# Substitutions in a nanobody directed at an ASCH domain-containing protein

The target was an ASCH domain-containing protein: MLPPDEVAALPRGEYALPGPLRDRLVAAILTGKKTTTSSLAAEYSLTHTPLPRPGDREVVVDSAGQPVCVTENEQVEIRPLGQVTTAHALGEGEGFANVAEWRAAHVEFWQSLATEPVPLDDDTDVVCVRFRVVQRL

The starting nanobody, numbered sequentially along its chain, was: QLQLVESGGGLVQAGGSMRLSCAASGTIFFKAVGWHRQAPGKQRELVAKITGRGTDYDDSVKGRFTISRDNTKNTVYLQMNSLKVEDTAVYYCAAFTVGPKIRSYWGQGTQVTVSS

The two are predicted to dock like this:
């Protein structure tokens, strides 16, 4: 169990913008229903940002910005969008029944934040992270 | 790492106008973008943002400020009209990643001073 000053030093894990979606995602993390998250690999490469690694820890924050838990990455894989696994899709904790629902939701989300169409196809690389809650706050 | 650099700040009389620019070192077309400001002794606050759903403004600047972006130049703008003394602050450009997990990138800030 990390002491408070070590928790305060961890990078912040922000899931969505503050609001209803963040509230649902954070609740899913705290209940253990959400154990995976997905990002476009192009985000990292185009911004020269290091990929997440197994063992990386973050402090997850709620919509008020309050720390609620510490997570630790267990597995990080890069998979083509067309090859994202069912286990990964279900681990998002959003109630997806299958990969097709996961894909539809994520493509819509990624495109809703861009002012131009985002070219997404089966070969688009997705960073697939599996994580666990290691400390509740 | 993505770098954001603000410019265009300075001193202006109340009622005047000013345009801030934010140059990004890489593509921002996947990202939500915005401007925040921090007055002396106050918390940083959102001023304006652009997402795929459009633009959003703090009530204190609606009708006076306009945010825009030029994806071909990787640049974000804030046009500020009818400036008031209370608009005095350091203005920060910010960009946020696409996806349920958010990563934020911030500039170093540019000072805007509005004199009465």
């Amino acid at each position: 169990m990390l002491p408070p000053d070590e928790v305060a030093a961890l990078p912040r894990g922000e899931y969505a913008l503050p609001g209803p979606l963040r509230d649902r995602l954070v609740a899913a993390i705290l209940t253990g229903k959400k154990t995976t998250t997905s990002s476009l690999a192009a985000e990292y490469s185009l911004t020269h940002t290091p990929l997440p690694r197994p063992g990386d820890r973050e402090v997850v924050v709620d919509s008020a910005g309050q720390p609620v838990c510490v997570t630790e990455n267990e597995q990080v894989e890069i998979r083509p969008l067309g090859q994202v696994t069912t286990a990964h899709a279900l681990g998002e904790g959003e109630g997806f029944a299958n990969v097709a629902e996961w894909r539809a939701a994520h493509v819509e989300f990624w495109q809703s934040l861009a002012t131009e169409p985002v070219p997404l196809d089966d070969d688009t690389d997705v960073v697939c992270v599996r994580f666990r809650v290691v400390q509740r706050l | 790492q993505l770098q954001l650099v603000e410019s265009g700040g300075g001193l202006v009389q109340a009622g005047g106008s000013m345009r801030l620019s934010c140059a990004a070192s890489g593509t921002i077309f996947f990202k939500a973008v915005g401007w925040h400001r921090q007055a002396p002794g106050k918390q940083r606050e959102l001023v304006a943002k652009i997402t795929g759903r459009g633009t959003d403004y703090d009530d204190s600047v609606k009708g006076r400020f306009t945010i825009s972006r030029d994806n071909t130049k990787n640049t974000v703008y804030l046009q500020m009209n009818s400036l008031k003394v209370e608009d005095t602050a350091v203005y920060y450009c910010a960009a946020f990643t696409v996806g349920p997990k958010i990563r934020s990138y911030w500039g170093q800030g540019t000072q805007v001073t509005v004199s009465s």

Every statement about binding derived from a computed assessment of a predicted structure, and nothing was measured.

## The CDR loops and target residues 108 to 118

The first variant changed Ala32 to Phe, Gly52 to Lys, Phe96 to Tyr and Gly99 to Ser, and predicted affinity rose sharply. Where Gly99 had only grazed the target, Ser99 lay against target Ser39 and hydrogen-bonded to Glu43, Trp110 and the Leu40 backbone. Phe32 reached target Leu17, Lys52 traded a backbone bond with target Ser112 for one to Gln111, and Tyr96 made no lasting contact. The serine's polar network plausibly helped, although its effect was not isolated. This design became the reference.

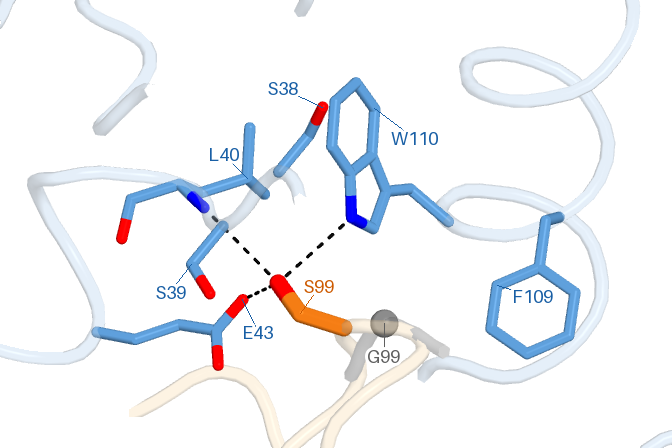
Gly99 to Ser, with the old residue gray, the new orange, and target residues including Ser39, Leu40, Glu43 and Trp110 blue. Here and below, any dashes link polar atoms that lie close in one sampled model; the text counts only contacts that most of the models share.

Changing Lys31 to Phe and Lys52 back to Gly brought another large rise in predicted affinity. Lys31 had rested on target Leu113, whereas Phe31 covered target Glu43 and Thr47. Gly52 formed backbone hydrogen bonds with target Ser112, Leu113 and Ala114, suggesting that the absence of a side chain let the main chains approach closely. Both substitutions entered the reference.

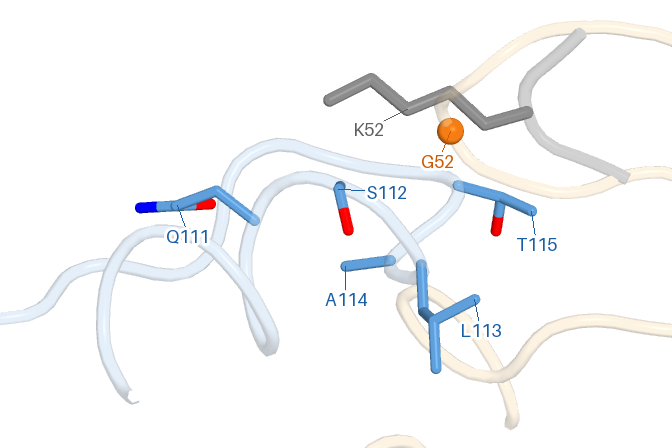
Lys52 to Gly beside target Gln111 to Thr115.

With Phe32 to Gln and Arg53 to Gln, predicted affinity was essentially unchanged, and the reference stood. Position 32 lost target Leu17, while position 53 lost its salt bridge to target Glu108 and its hydrogen bonds to Ser112. The contacts did not explain this tolerance.

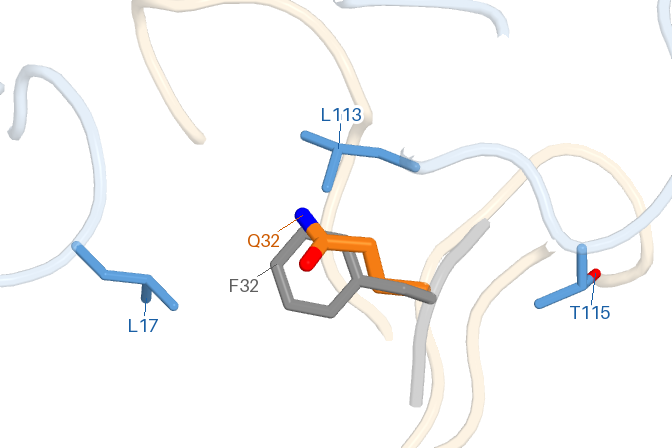
Phe32 to Gln near target Leu17, Leu113 and Thr115.

A variant carrying Phe30 to Asn and Arg53 to Asn was predicted to bind worse. Phe30 had spanned target Glu43, Leu46 and Val118, of which Asn30 kept only Leu46, and Asn53 scarcely reached target Ser112. Since Arg53 had just been replaced without evident cost, lost hydrophobic cover at position 30 seemed the likelier cause.

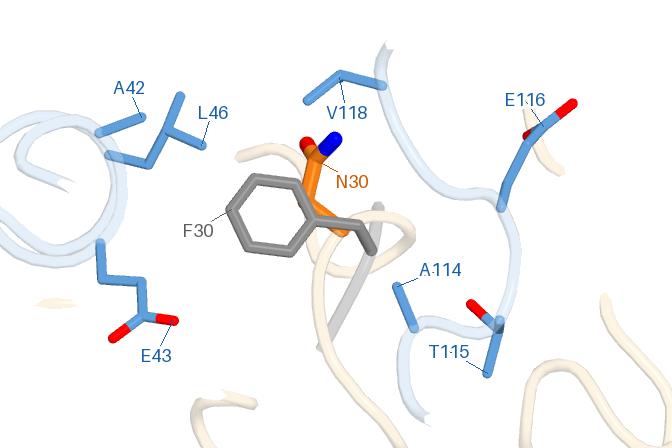
Phe30 to Asn near target Glu43, Leu46 and Val118.

Substituting Gly52 to Gln and Tyr105 to Ser lowered predicted affinity. Gln52 retained backbone pairing only with target Ala114, and Ser105 lacked the tyrosine's hydrogen bonds to target Thr47 and Thr49. Either loss could have been responsible.

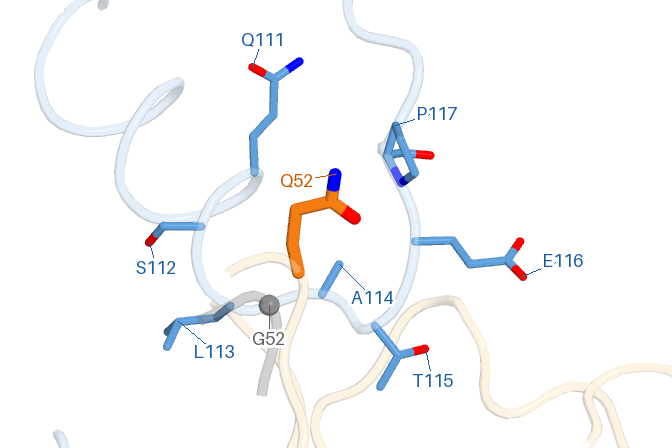
Gly52 to Gln beside target Ser112, Ala114 and Pro117.

When Phe31 to His was combined with Ile50 to His, predicted affinity fell steeply. The smaller, more polar ring of His31 no longer covered target Glu43 and Thr47, whereas His50 still touched target Thr115, as isoleucine had. The binder's Ser99 also lost its bond to target Leu40.

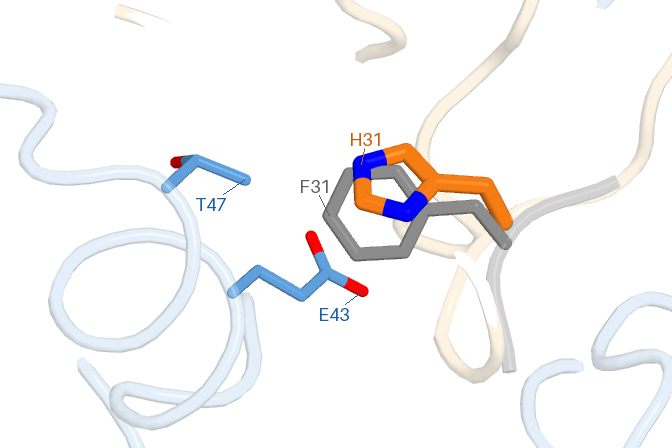
Phe31 to His near target Glu43 and Thr47.

## CDR3 and its neighbouring loops around target Glu43

Ser99 to Thr, Ile102 to Arg, Arg103 to His and Tyr105 to Trp together gave a design predicted to bind far worse. No reliable complex emerged, so the new contacts were unknown. In the reference, Ile102 had rested on target Ala16 and Leu17, a nonpolar patch probably ill suited to arginine, and the other replaced residues had all supplied hydrogen bonds.

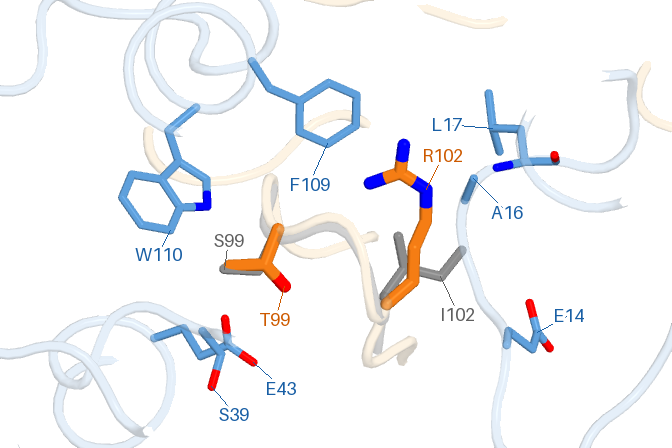
Ser99 to Thr and Ile102 to Arg among target Ala16, Leu17, Glu43 and Trp110.

Predicted affinity fell with Phe29 to Val and Gly52 to Asp. Val29 stayed against target Glu116 but lost a backbone bond to Thr115. Asp52, like glutamine before it, gave up pairing with target Ser112 and Leu113, and its carboxylate may also have been unwelcome beside target Glu116.

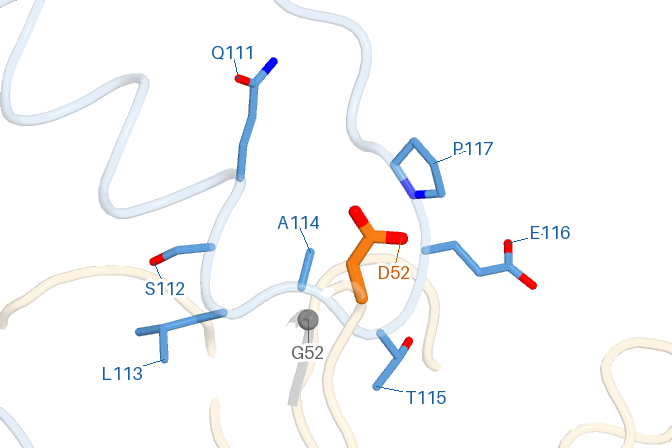
Gly52 to Asp beside target Ser112, Ala114 and Glu116.

The pairing of Phe31 to Ser with Ser99 to Gly was also predicted to bind worse. Ser31 left target Glu43 and Thr47 without their aromatic neighbour. Gly99 still bonded to target Glu43 and Trp110 through its backbone but lost Ser39 and Leu40, so both smaller residues probably filled the interface less well.

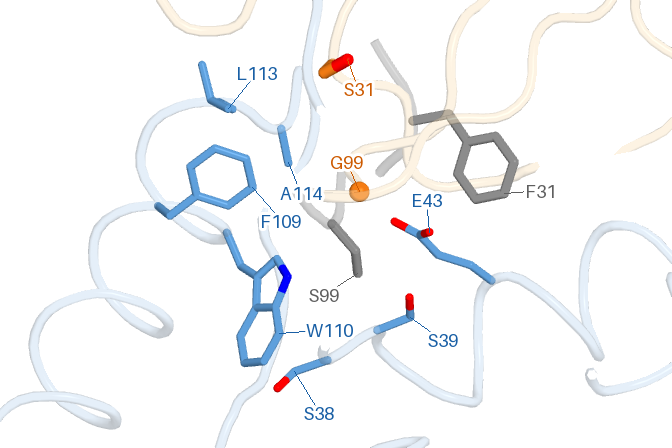
Ser99 to Gly and Phe31 to Ser among target Ser39, Glu43, Trp110 and Leu113.

Another variant introduced Ile50 to Asn, Thr51 to Val, Val98 to Ile and Tyr105 to Gln, and predicted affinity dropped markedly. Asn50 largely withdrew from target Thr115, while Val51 preserved the contact with target Leu113. Ile98 touched target Trp110 but lost Ala114 and a backbone bond to Glu43, and Gln105 released target Thr47 and Thr49. No single substitution could be blamed.

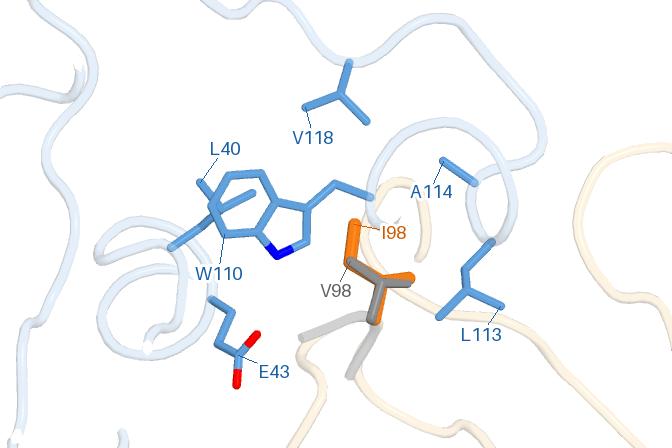
Val98 to Ile among target Glu43, Trp110, Leu113 and Ala114.

Changing Phe29 to Ile, Phe30 to Leu, Phe31 to Arg and Gly52 to Tyr greatly reduced predicted affinity. The nanobody could not be placed with confidence. Removing rings that had met target Glu43, Leu46, Thr47 and Glu116, while adding bulk at the closely paired glycine, may have disrupted both loops.

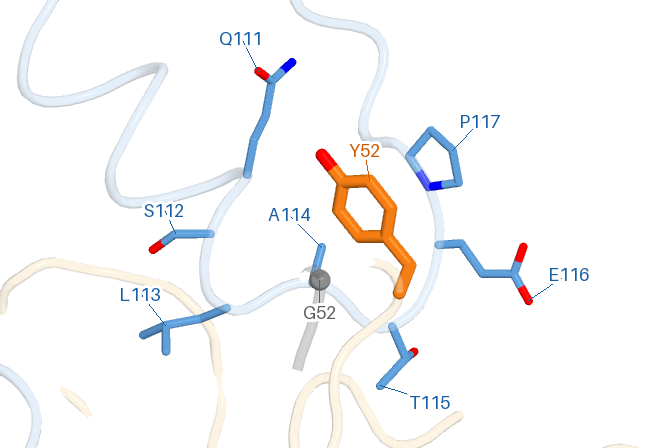
Gly52 to Tyr beside target Gln111 to Pro117.

With Thr97 to His and Tyr105 to Leu, the nanobody was predicted to bind much worse. His97 kept the threonine's contact with target Glu43 and added a hydrogen bond, but Leu105 lost target Thr47 and Thr49. The binder's Phe29 and Phe30 also lost their backbone bonds to target Thr115, so the added bond apparently did not compensate.

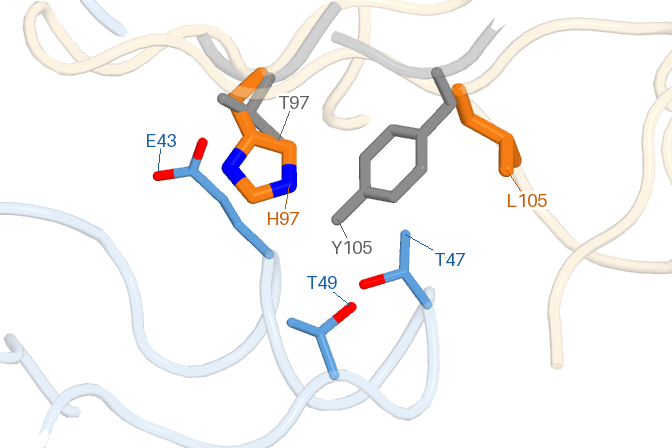
Thr97 to His and Tyr105 to Leu near target Glu43, Thr47 and Thr49.

Thr97 to His was next combined with Val98 to Trp, and predicted affinity fell heavily. No dependable binding geometry was obtained. Val98 had fitted against target Leu113 and Ala114, where an indole was perhaps too large.

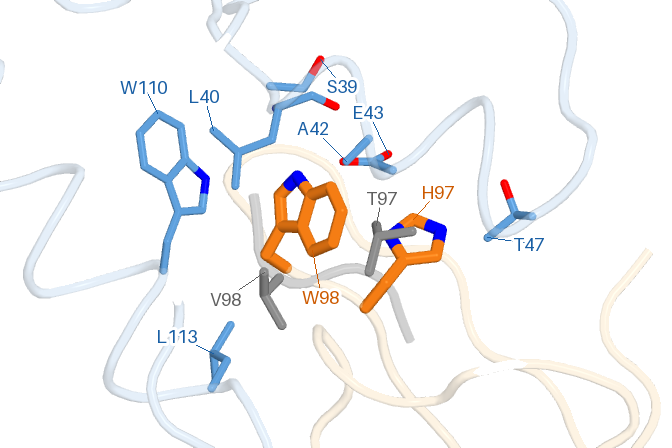
Val98 to Trp and Thr97 to His among target Leu40, Glu43, Trp110 and Leu113.

A variant bearing Phe32 to Tyr, Pro100 to Gln, Arg103 to Ser and Ser104 to Lys was predicted to bind worse. Gln100 exchanged target His106 for Leu25 and a hydrogen bond to Glu94, and Lys104 gained a salt bridge with target Glu14. However, Tyr32 lost target Leu113, and Ser103 forfeited the arginine's hold on target Glu43, Tyr44 and Thr49. The losses seemingly outweighed the new polar contacts.

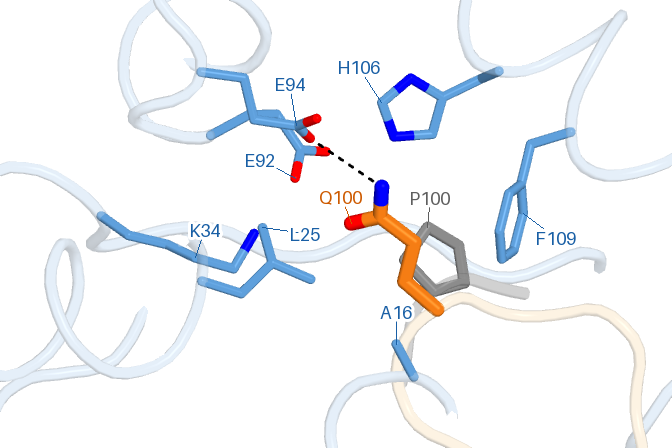
Pro100 to Gln among target Ala16, Leu25, Glu94, His106 and Phe109.

Thr27 to Ser with Thr97 to Gln produced a large fall in predicted affinity and no trustworthy model of the complex. Thr27 had only brushed target Leu46, whereas Thr97 had sat against target Glu43, making the longer side chain at position 97 the more plausible cause.

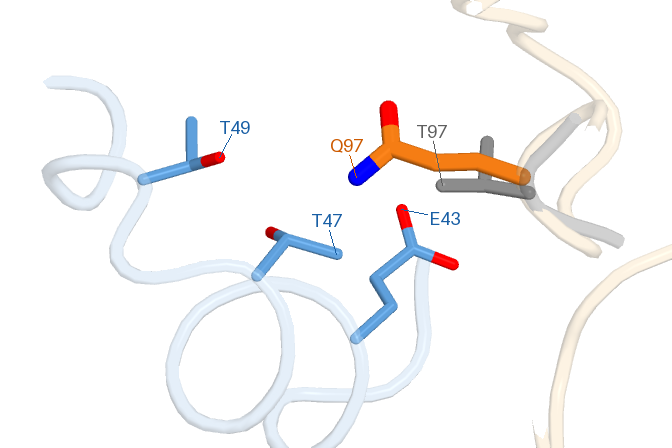
Thr97 to Gln near target Glu43, Thr47 and Thr49.

After Thr97 to Leu and Ser99 to Thr, predicted affinity was again far lower, and the binding mode remained unresolved. Both original residues had contacted target Glu43, and the result was consistent with limited room around it.

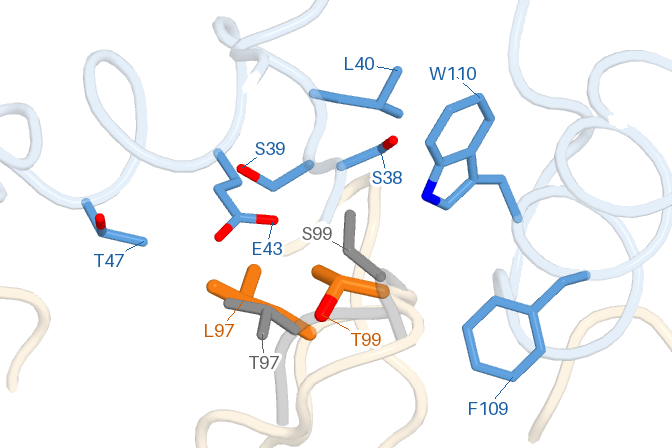
Ser99 to Thr and Thr97 to Leu among target Ser39, Glu43, Thr47 and Trp110.

## CDR1 and the target helix bearing Leu46

The combination of Phe30 to Leu and Val98 to Gln was predicted to bind far worse. Leu30 kept target Leu46 and Val118 and gained Ala42, but lost Glu43 and the backbone bond to Thr115. Gln98 remained against target Leu113 and Ala114, placing an amide in nonpolar surroundings, and lost the backbone bond to Glu43.

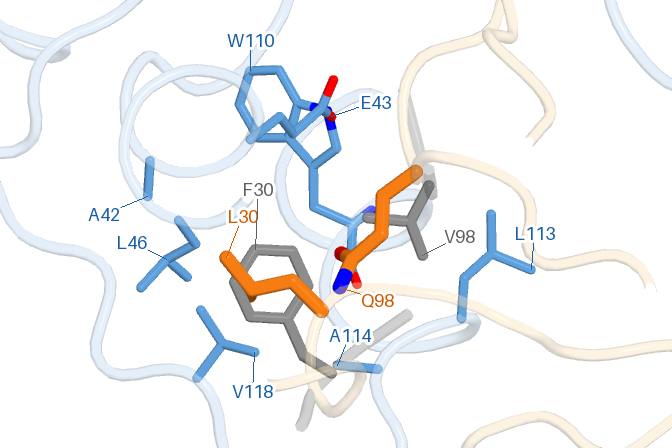
Phe30 to Leu and Val98 to Gln among target Ala42, Leu46, Leu113 and Val118.

When Ile28 to Leu accompanied Phe30 to Leu, predicted affinity rose, and the variant became the reference. Leu30 nestled against target Ala42, Glu43, Leu46 and Val118, although CDR1 lost its backbone bonds to target Thr115. Position 28 made no persistent contact before or after. Leucine may have fitted the helix better than phenylalanine, and the comparison implicated Gln98 in the preceding fall, though an indirect effect of Leu28 remained possible.

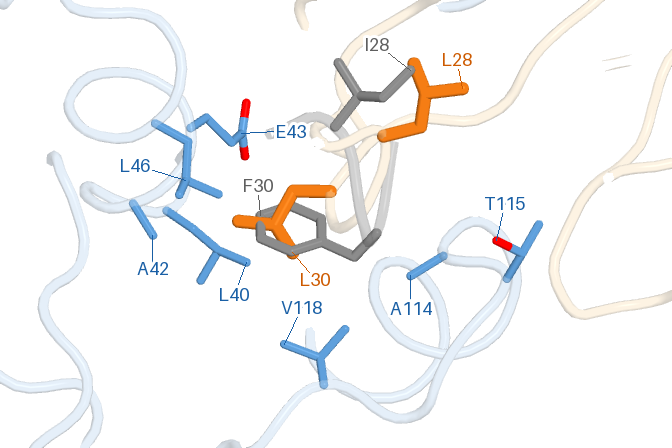
Phe30 to Leu and Ile28 to Leu near target Ala42, Glu43, Leu46 and Val118.

## The interface as a whole

This last reference was the best design and was predicted to bind far better than the start, with a confidently modelled interface. It differed from the start at Leu28, Leu30, Phe31, Phe32, Tyr96 and Ser99.

Its sequence was: QLQLVESGGGLVQAGGSMRLSCAASGTLFLFFVGWHRQAPGKQRELVAKITGRGTDYDDSVKGRFTISRDNTKNTVYLQMNSLKVEDTAVYYCAAYTVSPKIRSYWGQGTQVTVSS

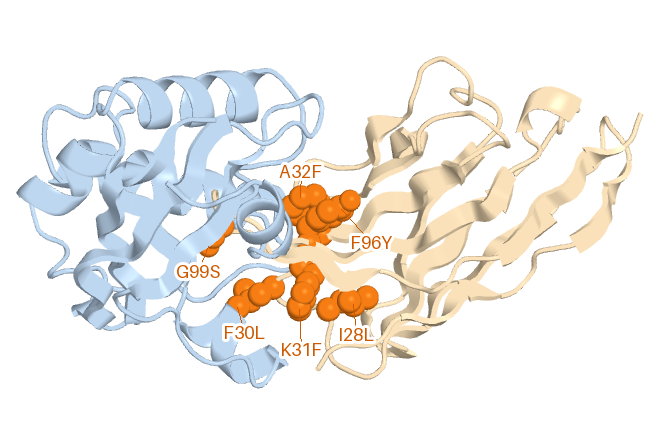
The final complex, with the target pale blue, the binder pale orange and side chains that differ from the start as orange spheres.

The predictions favored a compact CDR3 centre: a small Thr97 against target Glu43, a nonpolar Val98 against target Trp110, Leu113 and Ala114, and Ser99 hydrogen-bonded to target Glu43 and Trp110. Further along the binder, Pro100 and Ile102 paired with the target backbone at Ala16 and Glu14, Lys101 formed a salt bridge with target Glu58, and the long Arg103 reached target Tyr44 and Thr49. Elsewhere, the favored binder had hydrophobic Leu30 and aromatic Phe31 on the target helix, and Gly52 for close backbone pairing. Its Phe32 and Arg53 appeared more replaceable.

The predictions disfavored larger residues at binder positions 97 to 99, polar residues at 30 and 31, and a side chain at 52. Every replacement of Tyr105 also accompanied lower predicted affinity, although that residue made no steady contact in the final model. Because substitutions always came in groups, each of these preferences remained an inference.